Client: The target is the CRISPR type III-B/RAMP module-associated protein Cmr5 from a Blastocatellia bacterium.

Target sequence: MLTRSQKLAQLVYEKVSAHGDRSKDEKDKYGAMAQKLPVLVRTAGLAQAIAFLEAKSKSKGGEMNGHLLKDLSGVLGLSSEEFVRKCREVELIGYLRLTQDVLAALLWFKRFSVSVLEDK

Starting minibinder: NEEKEIIKEIKSGKTKEQQEVQAKLIKRMVGDDDDYEPDEELFALMKKLGVDTAEFMKKIVRLLEAKIRAQ

This is the structural model for those sequences.
């Protein structure tokens, strides 16, 4: 039986590895944001970090940021729209729990972005 | 115009050192092609200099939204 952390890692691996055949530029953009996002969550808070990611996904050339937002939302069992709304709207204990869940997922996004997507 | 007003708000009431760190982060975060490595050192320096990182990021999001509207 897989632990909770092992199940999360497997889901994230599946999302990240799906981008393995993309161009180097695309993989670098995904990986750069995957490495940057946990820093933003810790320094500016969940709501601001996810609002930033959403804004970048809508910018010109932001397609890989959109993929990261969709992948992160998906491993949390949410659509991108639901996830963004939750980050804006949940308060108190729900916000702390959501922040912890996001940081746990982002640890694996960061690790697999390095191990699977870099050096290609 | 809208972008210029937001940048003016970011700079308002800041020391030269604070403005320099903010300007570096704006360039990296708001630029059209932003594939730089995360710069934890710049965020740590900004926080050490006394800039509220959550408030700064709110203005970064506003700046990005203004840039998108100008397209």
């Amino acid at each position: 039986m897989l632990t909770r952390s092992q199940k999360l890692a497997q889901l994230v691996y599946e999302k990240v590895s799906a981008h393995g055949d993309r161009s180097k530029d695309e993989k670098d953009k995904y990986g750069a944001m995957a490495q940057k996002l946990p820093v933003l969550v810790r320094t500016a808070g969940l709501a601001q970090a996810i609002a930033f990611l959403e804004a970048k996904s809508k910018s010109k050339g932001g397609e890989m940021n959109g993929h990261l937002l969709k992948d992160l939302s998906g491993v949390l069992g949410l659509s991108s729209e639901e996830f963004v709304r939750k980050c804006r709207e949940v308060e108190l204990i729900g916000y702390l729990r959501l922040t912890q869940d996001v940081l746990a997922a982002l640890l694996w996004f960061k690790r697999f972005s390095v191990s699977v997507l870099e050096d290609k | 115009n809208e972008e210029k007003e937001i940048i003016k708000e970011i700079k308002s009431g800041k020391t030269k050192e604070q403005q320099e760190v903010q300007a570096k982060l704006i360039k990296r975060m708001v630029g059209d092609d932003d594939d730089y490595e995360p710069d934890e050192e710049l965020f740590a320096l900004m926080k050490k200099l006394g800039v509220d990182t959550a408030e700064f990021m709110k203005k970064i999001v506003r700046l990005l939204e203004a840039k998108i509207r100008a397209q």

Consultant: Every structure here, and every judgment that binding rises, falls or holds, is computed rather than measured.

Client: Is K59N bad news for predicted binding?

Consultant: Yes, predicted binding suffers. The mutation removes a positive charge from the binder's fourth helix. Neither the starting design nor this variant docks reliably, so no contact explains the drop.

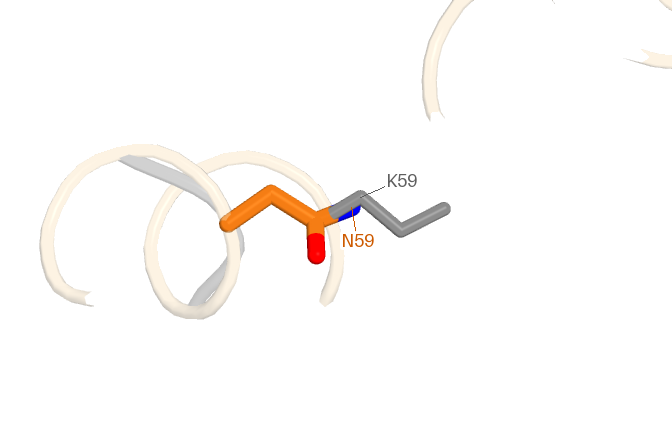
K59N, with no target residue near enough to draw; in close-ups the old side chain is gray, the new one orange and target residues blue. Each close-up shows one of several predicted models, with close polar atoms joined by dashes; the description keeps to bonds found in a majority of the models.

Client: Does M57F/V61M show enhanced predicted affinity over the current lead, the starting design?

Consultant: No, diminished. Both mutations put larger hydrophobic side chains on helix 4, one turn apart. The binder's placement stays uncertain, and the effects of the two cannot be separated.

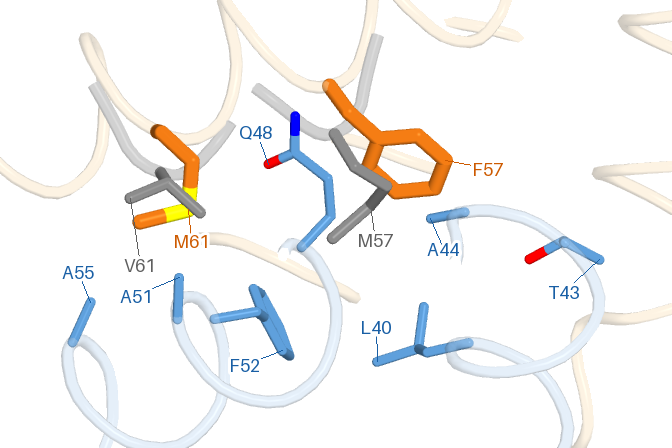
M57F/V61M with target L40, A44, Q48, A51 and F52.

Client: Is L64D predicted to bind the target more strongly?

Consultant: No, it appears comparable. Trading a hydrophobic side chain on helix 4 for a short acid is drastic chemistry. But with neither design docked convincingly, the tie says little about what a formed interface would tolerate.

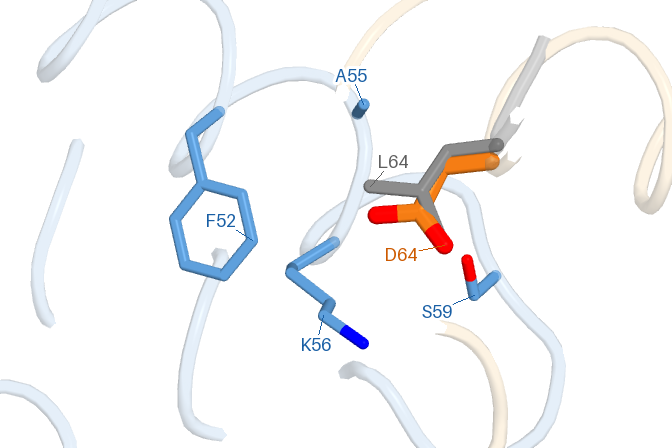
L64D with target F52, A55, K56 and S59.

Client: Would you label E40P a gain, a loss or neutral?

Consultant: A predicted loss. Proline lacks the backbone hydrogen that helices use for bonding, so it may disturb the binder's third helix. That is an inference from chemistry, since neither design has a dependable binding position.

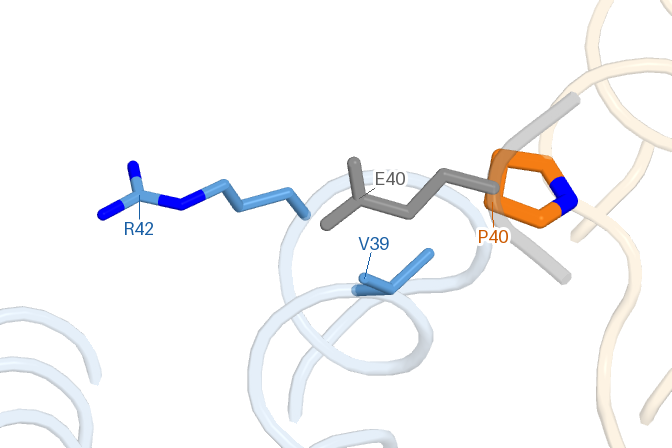
E40P with target V39 and R42.

Client: True or false: E40Y/I60A would outperform the current lead.

Consultant: False, the two are predicted to tie. An aromatic ring replaces an acid on helix 3, while a hydrophobic side chain shrinks on helix 4. Docking remains unresolved, and the mutations could be harmless or could offset each other.

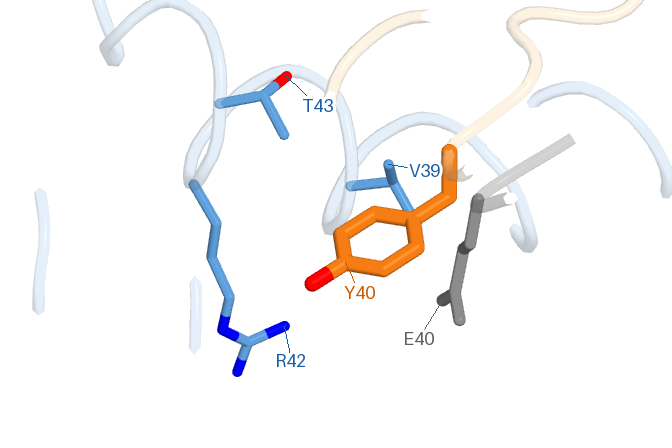
E40Y with target V39, R42 and T43.

Client: After V30P/E40N, does the binder hold the target more or less avidly?

Consultant: Less avidly, the predictions suggest. Proline enters helix 2 and asparagine enters helix 3. Both are poorer helix formers than the residues they replace, which might matter, but there are no trustworthy contacts to consult.

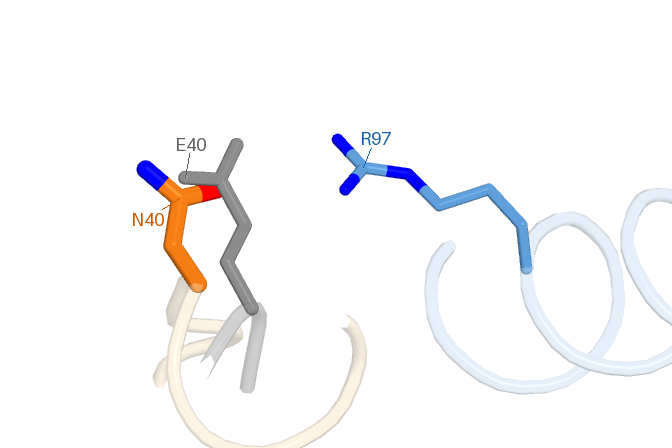
E40N with target R97, the earlier binder overlaid on the variant's pose.

Client: Is D33E bad news for binding?

Consultant: No, it is predicted to be neutral. The mutation lengthens an acidic side chain in a binder loop by one carbon and keeps its charge. E33 makes no lasting contact with the target, and the starting design remains the current lead.

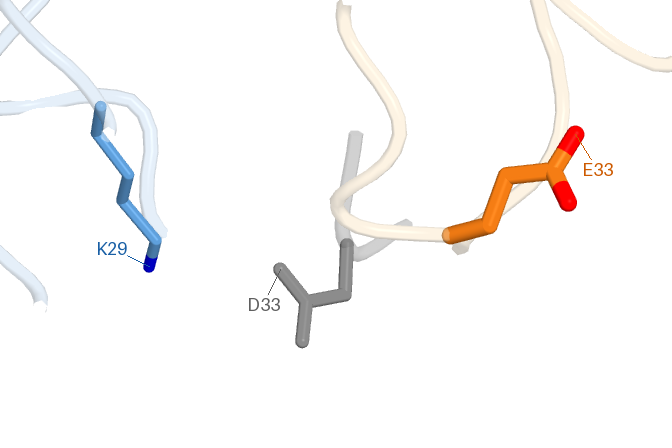
D33E with target K29.

Client: Does M29R/I68Q show enhanced affinity over the current lead?

Consultant: No, its predicted affinity is diminished. Hydrophobic side chains on helices 2 and 4 give way to a charged one and a polar one. That could remove useful packing surface, though neither design docks well enough to show it.

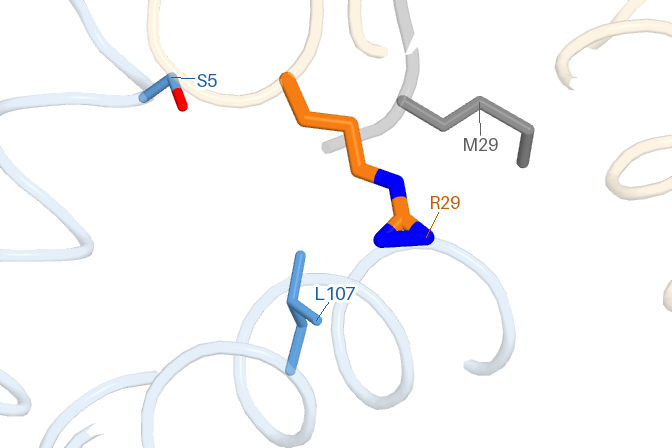
M29R with target S5 and L107, the earlier binder overlaid on the variant's pose.

Client: Is V61L predicted to bind more strongly?

Consultant: No, it appears to bind more weakly. Docking is still uncertain, but this time the helix 4 position changes alone. Leucine is hydrophobic like valine, so its greater length or different branching may be the trouble. The earlier decline with M57F/V61M fits that reading.

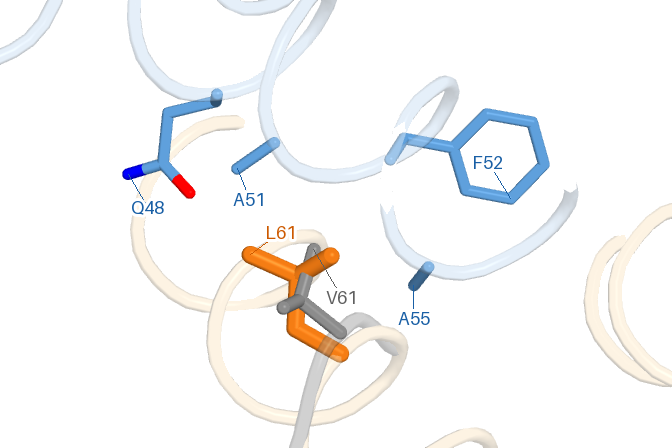
V61L with target Q48, A51, F52 and A55.

Client: Is K47R a gain, a loss or neutral?

Consultant: A large predicted gain, and this variant becomes the current lead. The binder goes from having no reliable placement to a defined one, in which R47 on helix 3 grazes target T43. Arginine keeps lysine's charge but reaches a little farther and offers more hydrogen bond donors. That may help seat the helix, although such a light touch hardly explains so large a gain.

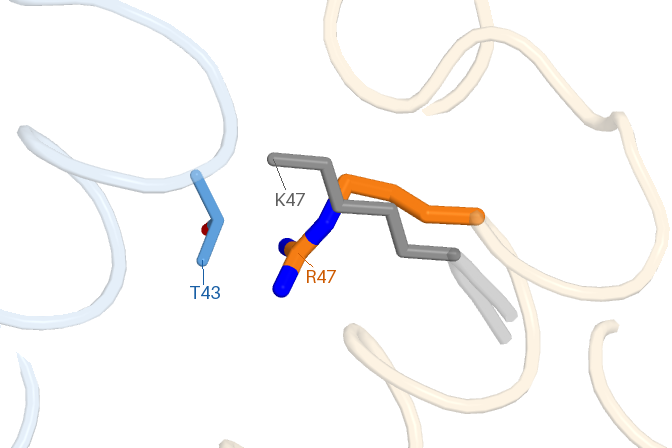
K47R with target T43.

Client: True or false: adding K8E would outperform the current lead.

Consultant: False, it is predicted to underperform. The charge reverses on helix 1, where neither side chain engages the target consistently. Contacts do not account for the loss; an effect on the binder's fold or overall charge is possible.

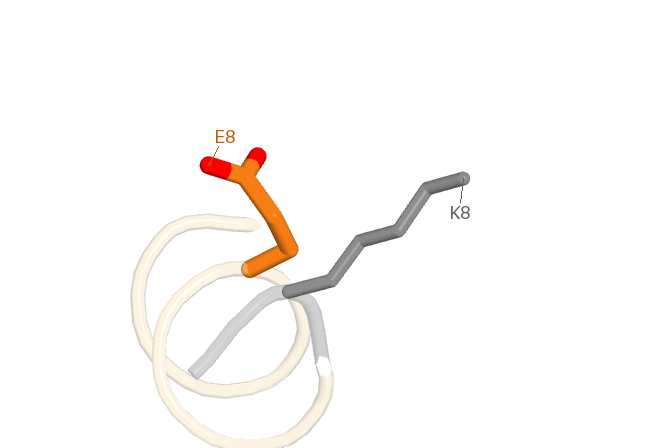
K8E, with no target residue near enough to draw.

Client: After M29L/M57G, is binding more or less avid?

Consultant: Far less avid, by prediction. In the current lead, binder M29 rests against target L40 and F52, with a backbone hydrogen bond to target K56. Binder M57 lies against target L40, A44, Q48 and F52. The two methionines thus cover a shared, largely hydrophobic patch, and the variant no longer docks reliably. Glycine removes a whole side chain and tends to loosen helices, while leucine is shorter and less adaptable than methionine. Either could contribute.

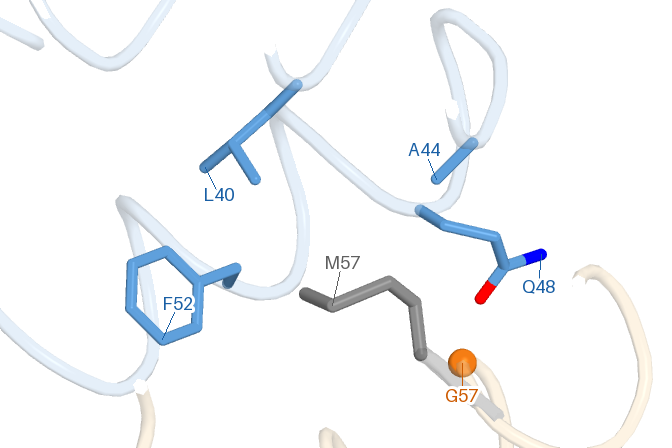
M57G with target L40, A44, Q48 and F52, the variant overlaid on the earlier design's pose.

Client: Is K24E bad news for binding?

Consultant: Yes, predicted binding suffers. This helix 2 position has no persistent target contact with either charge. Elsewhere, binder D35 gains a backbone hydrogen bond to target K36, and binder Y36 settles against target A32. Those additions leave the loss unexplained, and they show that new contacts need not make a better design.

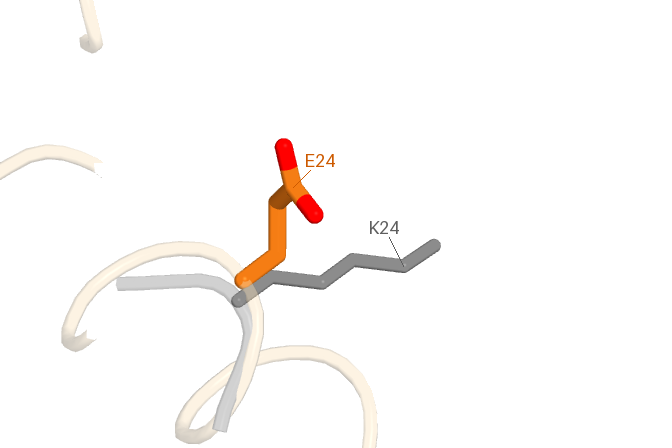
K24E, with no target residue near enough to draw.

Client: Does E3A/P38A show enhanced affinity over the current lead?

Consultant: Yes, predicted affinity is greatly enhanced. This variant becomes the current lead, carrying both mutations along with K47R. Position 3 on helix 1 has no stable target contact before or after, and on helix 3, A38 gives up proline's faint touch on target V39.

The new contacts arise elsewhere. Binder M29 now leans on target K36, binder D39 forms a salt bridge with that same lysine, and binder V30 makes a backbone hydrogen bond to target K56. Replacing proline may let neighboring D39 and the loop before it settle differently, but neither mutation appears alone, so the credit belongs to the pair.

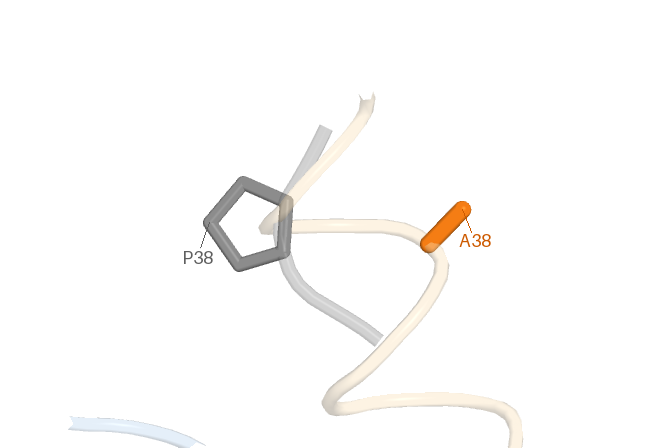
P38A, with the earlier binder overlaid on the variant's pose and no target residue near enough to draw.

Client: Is A54V/V61I predicted to bind more strongly?

Consultant: No, it appears to bind far more weakly. In the current lead, binder A54 sits against target A44, and binder V61 against target A51 and F52. With both enlarged, the binder loses its dependable placement. Small side chains facing target alanines suggest a close fit along helix 4, which extra bulk could pry apart. The pair does not reveal which mutation costs more.

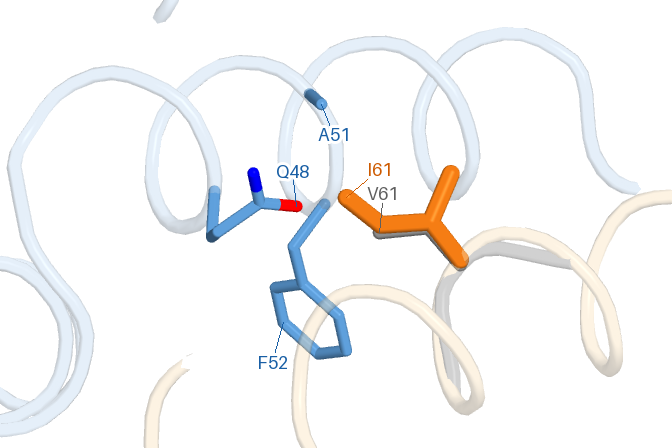
V61I with target Q48, A51 and F52, the variant overlaid on the earlier design's pose.

Client: How would you label E40L/R47E: gain, loss or neutral?

Consultant: A large predicted loss. Binder position 40 lies against target V39 as either glutamate or leucine. In the current lead, R47 forms a hydrogen bond to the backbone of target T43, whereas E47 holds no contact with the target. Arginine can donate a hydrogen bond to a backbone carbonyl and charged glutamate cannot. That makes R47E the likelier cause, though E40L may contribute.

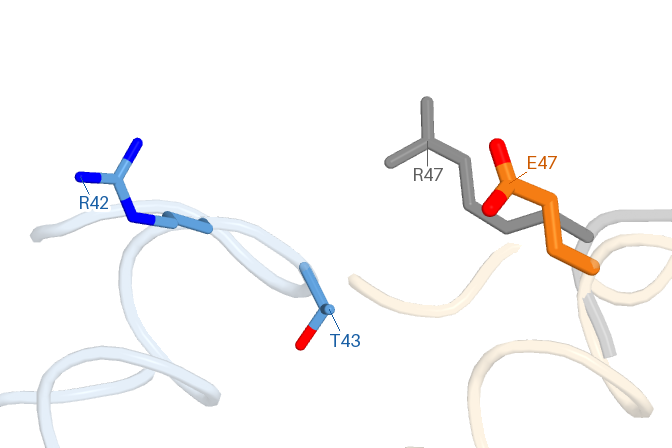
R47E with target R42 and T43.

Client: True or false: A54L would outperform the current lead.

Consultant: False, it is predicted to underperform badly. Alanine's methyl group fits against target A44, and with leucine there the docking becomes unreliable. This single mutation shows that changing position 54 is enough to upset the modelled interface. Crowding is the likely reason, and it also fits the variant containing A54V.

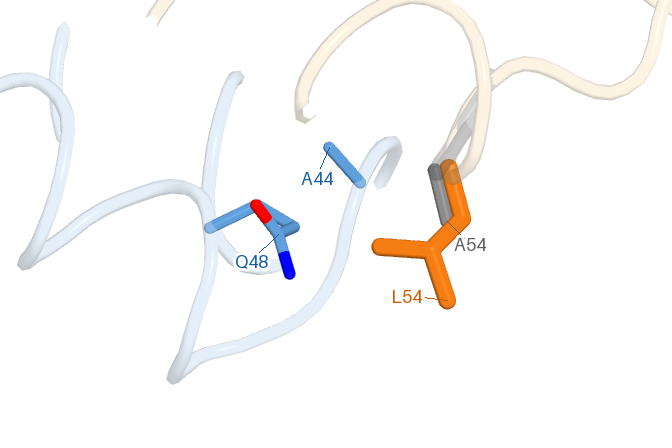
A54L with target A44 and Q48, the variant overlaid on the earlier design's pose.

Client: After M29F/E41A, is binding more or less avid?

Consultant: Much less avid, according to the prediction. Binder M29 nestles against target K36 and F52 and bonds through its backbone to target K56, while binder E41 on helix 3 has no regular target contact. The variant has no convincing placement. A rigid ring may fit poorly where flexible methionine adapts, but E41A could also affect the binder's fold.

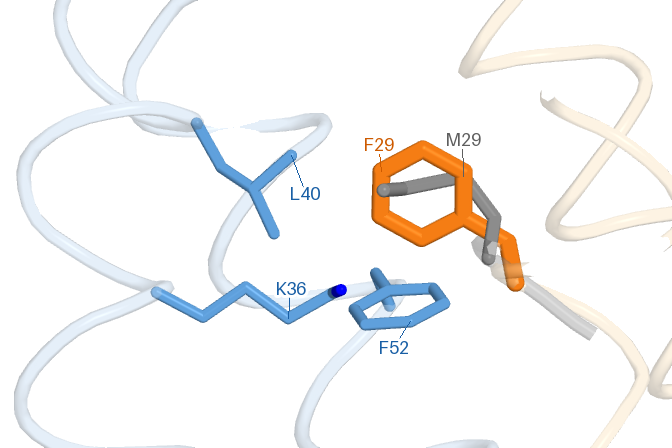
M29F with target K36, L40 and F52.

Client: Which design comes out best overall?

Consultant: The one carrying E3A/P38A/K47R. It is predicted to bind far better than the starting design, with a confidently modelled interface.

Its sequence: NEAKEIIKEIKSGKTKEQQEVQAKLIKRMVGDDDDYEADEELFALMRKLGVDTAEFMKKIVRLLEAKIRAQ

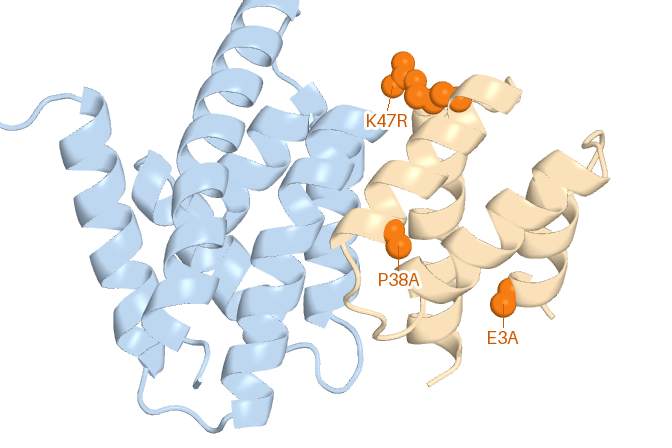
The whole complex, with the target pale blue, the binder pale orange and side chains that differ from the start as orange spheres.

Client: What does this target want from a binder?

Consultant: The predictions favor a closely fitted hydrophobic face with polar anchors around it. Target F52 is the hub, contacted by binder M29, M57, I60, V61 and L64. Along helix 4, binder A54 and M57 meet target A44, K58 meets target Q48, and V61 meets target A51. Farther on, binder L64 reaches target A55 and K56, and I68 reaches target K58 and S59. On helix 3, binder F43 covers target L40 and T43, and E40 rests on target V39.

Among the anchors, the backbone of target T43 forms hydrogen bonds with binder R47 and T53. Target K56 bonds to the backbone of binder M29, V30 and G31. Target K36 pairs with the acid of binder D39, while binder Y36 lies against it and hydrogen bonds to target Q35.

For side chains, the predictions favor arginine at binder position 47, small alanine at 54, compact valine at 61, and the alanine pair at 3 and 38. Flexible methionines at 29 and 57 look worth keeping, though the evidence comes only from paired mutations. The tie for L64D comes from a poorly docked background, so it is no reason to put an acid beside target F52.

The predictions disfavor extra bulk at binder positions 54 and 61, proline at 40, and probably glycine at 57 or an acid at 47. They also disfavor turning binder K8 or K24 into glutamate, even though neither holds a contact with the target.